User: Here is an 81-residue minibinder and its target, a heme-degrading domain-containing protein from unclassified Lachnospiraceae. How does the starting design sit?

Target: MSEVQERMQMLAGQENTLVFPKFDQEDAVAIGLKLFEKAKAEGKNIAVHISLNRRDMFHLSMDGCAPDNDVWLRKKENMVYRFLKSSFSTVTFCEMMGTDVFGFYALDPDSYAGAGGGFPITVEGAGCVGAICCGGMMPHEDHQIIVDVLKEYLNK

Starting design: MSEEFKKRYEELKKEAEKLLEEAKELKKKKKDDDDDEAEELVEQLEMAIWAFEYEFENGKSHVPDDLNRAVNFMKKKLKKQ

The predicted pose of the binder on its target:
Amino acid sequence: MSEVQERMQMLAGQENTLVFPKFDQEDAVAIGLKLFEKAKAEGKNIAVHISLNRRDMFHLSMDGCAPDNDVWLRKKENMVYRFLKSSFSTVTFCEMMGTDVFGFYALDPDSYAGAGGGFPITVEGAGCVGAICCGGMMPHEDHQIIVDVLKEYLNK
Amino acid sequence: MSEEFKKRYEELKKEAEKLLEEAKELKKKKKDDDDDEAEELVEQLEMAIWAFEYEFENGKSHVPDDLNRAVNFMKKKLKKQ
């Protein structure tokens, strides 16, 4: 099995297991602050954006970030809401097709990101209802910090 | 999963498998080494079929539309050979 096939399986596994019994403002704030503290502990600067049904629930940009990071967070958020899976999953799928999200889906690069760092908020019985987004690092790191925090938060 | 959904998927999968066989025949006709575009196309088609079978088995609702999109994309690549 190729590296990209293993990555697709890993990403699908993350999305199928990192699922919430419920999600409200307390979860958004807790997860947002955990992302901040984890990045700070690792000496990284991130911007964090969490929304539920397109309603902004949490936003924090660390001192090392610029407003451009917020533009990328919105692009990653759009990827999650459009495809109901992590932005890294959609990027990986298009890589398997020999192209990128802009070539395969004809997405507008002003509105969508071809990068990891957007992750679905999936609630049991309801499916994807929101997005957790990070930026400011390499795209695979933006994705991984979300996964690491969610594993801890959900005891997975 | 609806019977119509399954039927559409199977039809598109058969088309993708036909494209794979065409790419394999193109690979046999060419004697080129590591930069063989035909070999890359075979690998891409094999990967695409694997990915769609994986997503289909995991119940993804977008699979037939995405598979149709992938088939058309690969047809364009194959015609350029």

Reply: Every structure and binding outcome here is computed rather than measured. The binder's helix 2 lies across a largely greasy patch formed by the target's M8, F93, M96 and M97, with binder E55 making a salt bridge to target K85. Helix 3 rests against the target's M97, T99, F104 and Y105. Each round modifies the parent, meaning the best design so far.

User: What happens with W50S and Y54Q in helix 2, plus R69L in helix 3?

Reply: The variant is a poorer predicted binder, so the parent stays. W50 normally covers the target's Q5, Q9 and M96, Y54 meets Q9 and A12, and R69 lies along F104 and Y105. The variant cannot be placed reliably. Losing two broad aromatic rings plausibly hurts, but no single change can be blamed.

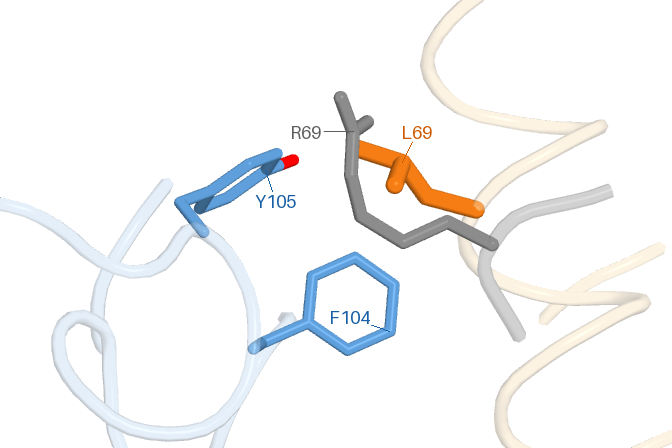
R69L beside target F104 and Y105, with the old side chain gray, the new one orange and target residues blue. Dashes in these pictures mark polar contacts in a single prediction; the text follows the consensus of the predictions, so the two can differ.

User: And N58D in helix 2 with M74G in helix 3?

Reply: This pair is predicted to destabilize the complex and is dropped. In the parent, N58 has no lasting partner, while M74 touches target M97. The new binding geometry is uncertain. Glycine removes that side chain and tends to loosen helices, though the aspartate may also contribute.

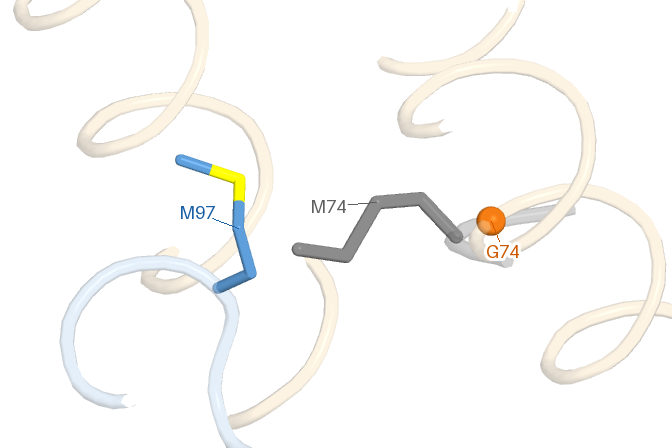
M74G near target M97.

User: What does Y54L do alone?

Reply: Predicted binding is essentially unchanged, and the parent is retained. Leucine keeps tyrosine's contact with target Q9 but lets go of A12. Elsewhere, binder Q44 gains target M97, while contacts with V4 and M8 thin out. The aromatic ring seems dispensable here.

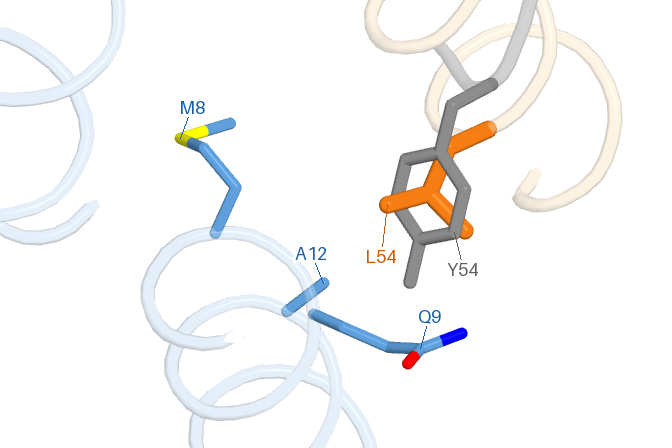
Y54L with target M8, Q9 and A12.

User: How about M47L, in helix 2?

Reply: It makes a better predicted binder and becomes the parent. Leucine touches the same target residues as methionine, V4, Q5 and M96, and binder D66 now reaches F93 and F104. The local contacts don't explain the gain, though a less flexible, helix-friendly side chain may settle more easily.

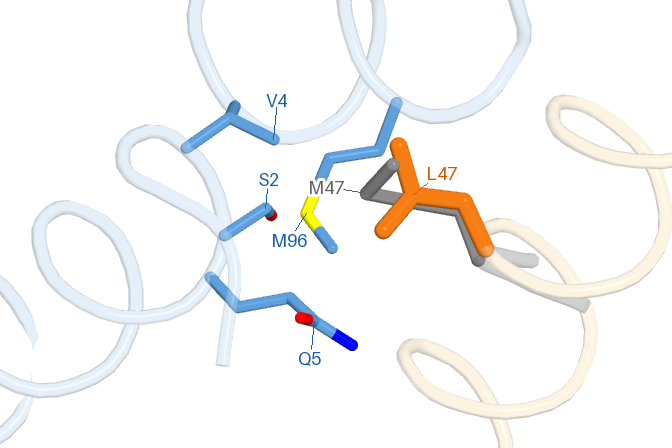
M47L among target S2, V4, Q5 and M96.

User: What about A48L and A51Q in helix 2, with A70V in helix 3?

Reply: They are predicted to destabilize the complex severely, and none is kept. The alanines sit directly against the target: A48 on M97, A51 on F93 and M96, and A70 on F104. No dependable arrangement emerges once all three grow. Crowding is a reasonable guess, as is the cost of burying a polar glutamine.

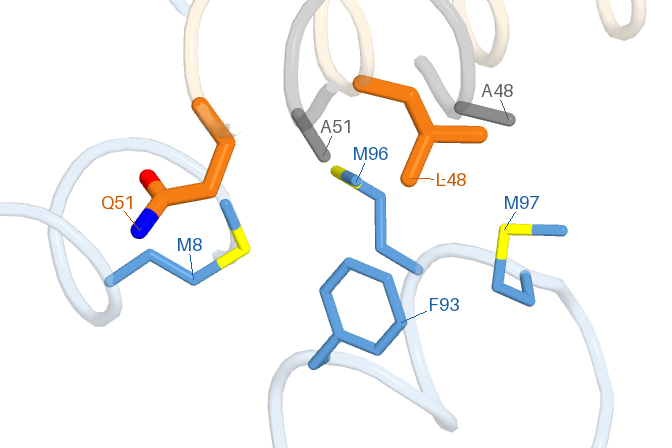
A48L and A51Q facing target M8, F93, M96 and M97.

User: And A48G and F52L in helix 2, with M74F in helix 3?

Reply: Together they are predicted to stabilize the complex, giving a new parent. G48 only grazes target M97, which alanine touched fully. L52 keeps F93 but gives up M97, and F74 takes over methionine's contact with M97. Binder W50 also gains target M1. Redistributing bulk around M97 may improve the fit, but the credit is shared.

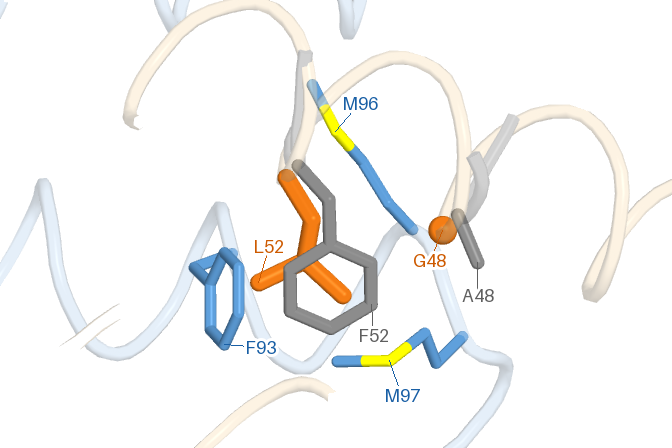
F52L and A48G next to target F93, M96 and M97.

User: What if Y54L is combined with its helix neighbour, E55F?

Reply: The result is a much better predicted binder, and both changes carry forward. L54 touches target M8 and Q9, where tyrosine touched Q9 and A12. F55 gives up the salt bridge to K85 and sets a ring against M8 and F93, nonpolar partners that probably suit it better than they suit glutamate. Binder N58 also gains a hydrogen bond to target N16. Y54L alone is neutral on an earlier parent, which points toward F55, although the two may cooperate.

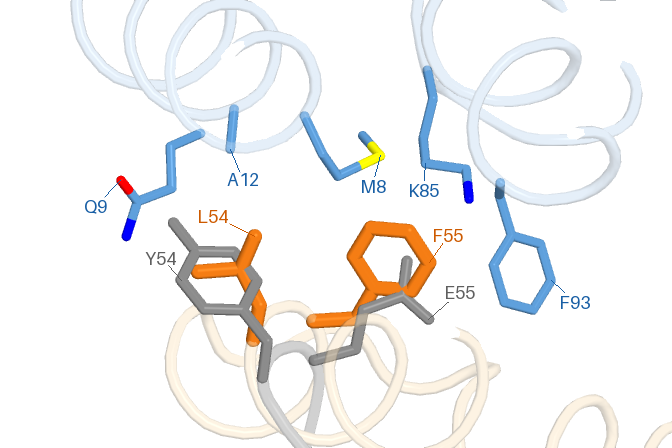
E55F and Y54L with target M8, Q9, A12, K85 and F93.

User: How do L47Y, L52F and L54H fare, all in helix 2?

Reply: A far poorer predicted binder results, so the leucines stay. In the parent, L47 meets the target's V4, Q5 and M96, L52 meets F93, and L54 meets M8 and Q9. The variant has no trustworthy placement. Rigid rings may fit badly here, though earlier parents accommodate F52.

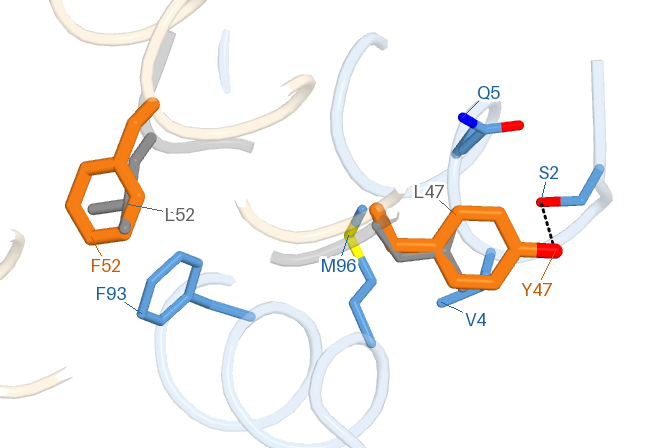
L47Y and L52F near target S2, V4, Q5, F93 and M96.

User: What about L54W and F55E, with A70I in helix 3?

Reply: This set is predicted to destabilize the complex greatly and is discarded. W54 trades target M8 and Q9 for A12. E55 recovers the K85 salt bridge and keeps M8 but loses F93, while I70 adds M97 to alanine's F104 contact. The hydrogen bond to N16 disappears. The salt bridge apparently cannot make up for the disturbed packing.

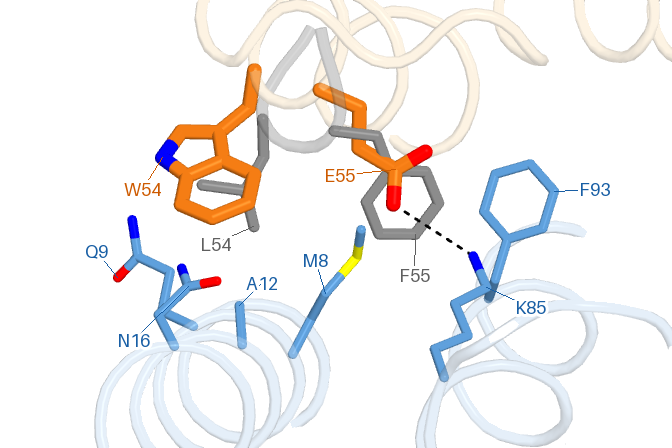
L54W and F55E with target M8, Q9, A12, N16, K85 and F93.

User: And R69Q, F73A and F74W, all in helix 3?

Reply: That design is a much poorer predicted binder, and the parent stands. Q69 keeps arginine's contacts with target F104 and Y105 and adds a hydrogen bond to the F104 backbone. W74 still touches M97. However, A73 hardly reaches F104, whereas phenylalanine covers both it and T99. That lost cover may outweigh the new polar contacts, which include a salt bridge from binder K60 to target E15.

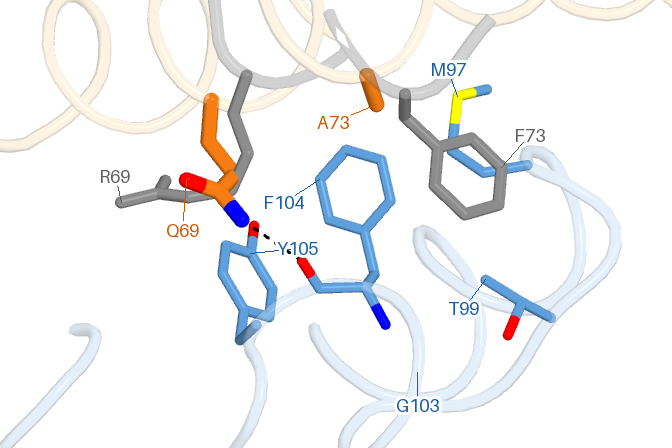
R69Q and F73A beside target M97, T99, G103, F104 and Y105.

User: What comes of Q44L in helix 2, with F73Y and K77M in helix 3?

Reply: The prediction is a strongly destabilized complex, so they are set aside. In the parent, Q44 touches target M97 and G98, K77 skims the same pair, and F73 lies on T99 and F104. The variant's position is too uncertain to show what goes wrong.

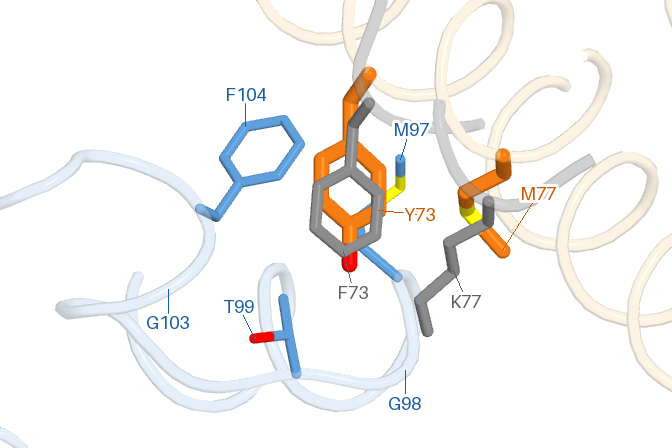
F73Y and K77M near target M97, G98, T99, G103 and F104.

User: And F73Y paired with A70Q, a helical turn away?

Reply: The pair gives a poorer predicted binder and is not kept. Y73 retains target T99 and F104, and Q70 reaches M97 as well as F104. No contact is lost, so the cost may lie in placing an amide and a hydroxyl against a mostly nonpolar surface.

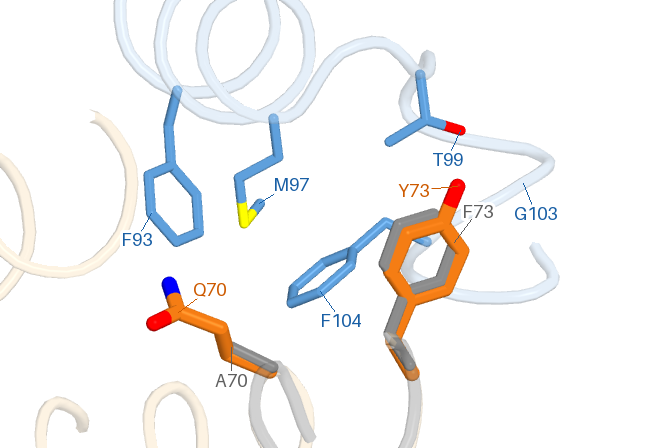
F73Y and A70Q with target F93, M97, T99, G103 and F104.

User: How about N58L in helix 2, S61P in the following loop, and A70M?

Reply: These are predicted to stabilize the complex, and the variant becomes the parent. L58 gives up the hydrogen bond to target N16 and only brushes it and A12. Position 61 stays clear of the target, though proline may stiffen the loop. M70 extends alanine's reach from F104 to M97. Isoleucine and glutamine reach the same pair in poorer predicted binders, so methionine's flexible, nonpolar chain may matter, but its effect is not isolated.

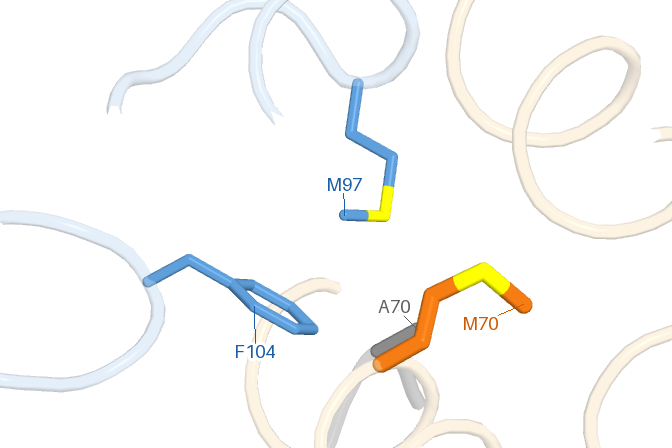
A70M against target M97 and F104.

User: What does G48I do, back in helix 2?

Reply: On its own it is predicted to destabilize the complex sharply, so glycine stays. Isoleucine presses against target F93, M96 and M97, where glycine only skims F93 and M97. Meanwhile, binder Q44 loses G98, W50 loses Q9 and A51 loses F93. The branched side chain probably wedges the helix away, which also fits the earlier round containing A48L.

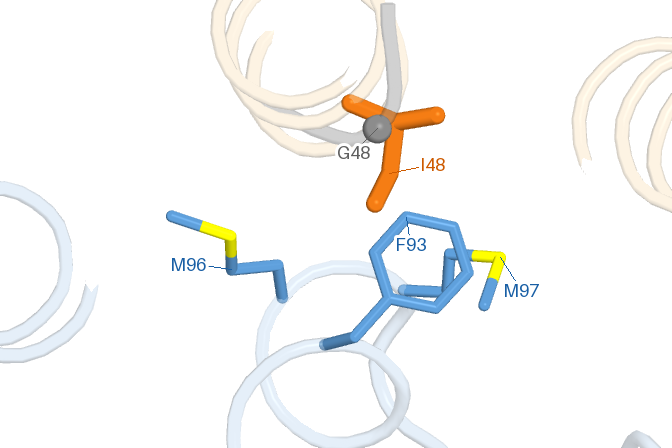
G48I facing target F93, M96 and M97.

User: And A51Y and L58I in helix 2, with R69M in helix 3?

Reply: This makes a far poorer predicted binder, leaving the parent in place. Y51 keeps alanine's contacts with target F93 and M96, adds M8 and hydrogen-bonds to K85. I58 just brushes N16. M69 keeps F104 and Y105 while removing a like-charge approach to target R82. Yet binder W50 loses M1, L52 loses F93 and L54 loses M8, suggesting that the big ring displaces its neighbours.

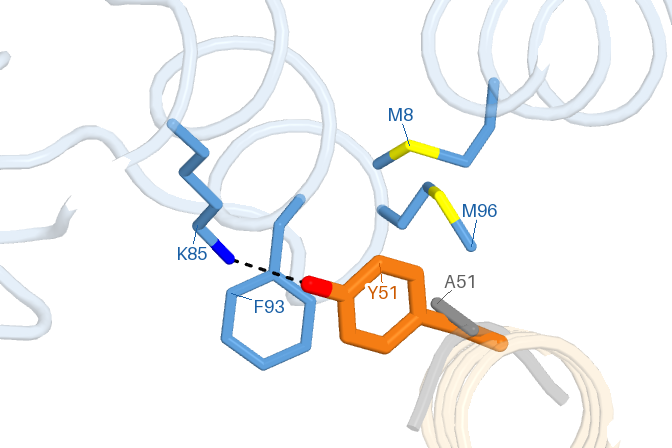
A51Y among target M8, K85, F93 and M96.

User: What about L54E?

Reply: Glutamate is predicted to destabilize the complex, so leucine remains. E54 forms a hydrogen bond to target Q9 but gives up leucine's packing against M8 and Q9. That bond probably doesn't repay the lost nonpolar contact.

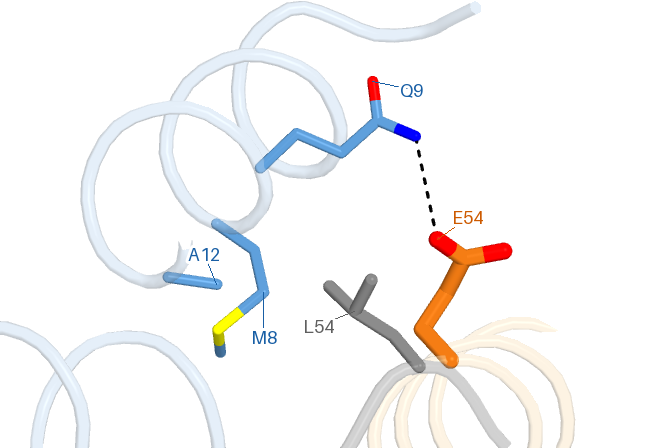
L54E with target M8, Q9 and A12.

User: Which design comes out best overall?

Reply: The one carrying M47L, A48G, F52L, Y54L, E55F, N58L, S61P, A70M and M74F. It is a far better predicted binder than the start, with a confidently modelled interface.

Final design: MSEEFKKRYEELKKEAEKLLEEAKELKKKKKDDDDDEAEELVEQLELGIWALELFFELGKPHVPDDLNRMVNFFKKKLKKQ

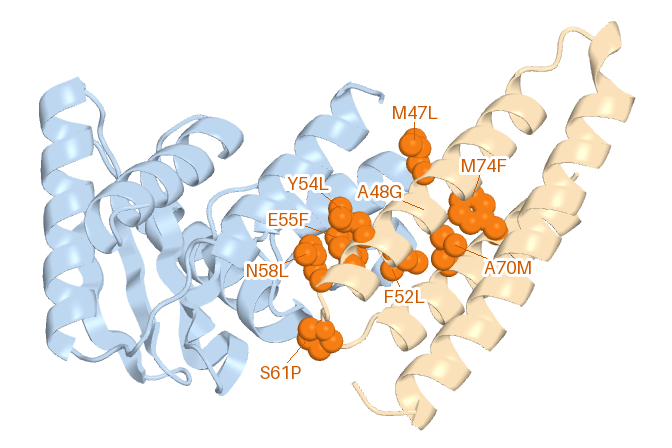
The whole final complex, with the target pale blue, the binder pale orange and side chains that differ from the start as orange spheres.

User: So what does this target want from a binder?

Reply: The predictions favor close nonpolar cover of its methionines and aromatic rings. On binder helix 2, that means leucine at 47 against target Q5 and M96, tryptophan at 50 spanning M1, Q5, M8, Q9 and M96, and leucines at 52 and 54 flanking phenylalanine at 55 over M8 and F93. Positions 48 and 51 appear to need very small residues so the helix can lie close.

On helix 3, they favor methionine at 70 and phenylalanines at 73 and 74 around target M97, T99 and F104, with D66 and R69 meeting Y105. Many of these preferences come from grouped changes, so they are less certain individually.

The predictions argue against bulk at 48 and charge at 54, and more tentatively against bulk at 51, polar groups at 55 and 70, and stripping side chains from 50, 73 or 74. An extra hydrogen bond or salt bridge is not expected to help if it costs the surrounding packing.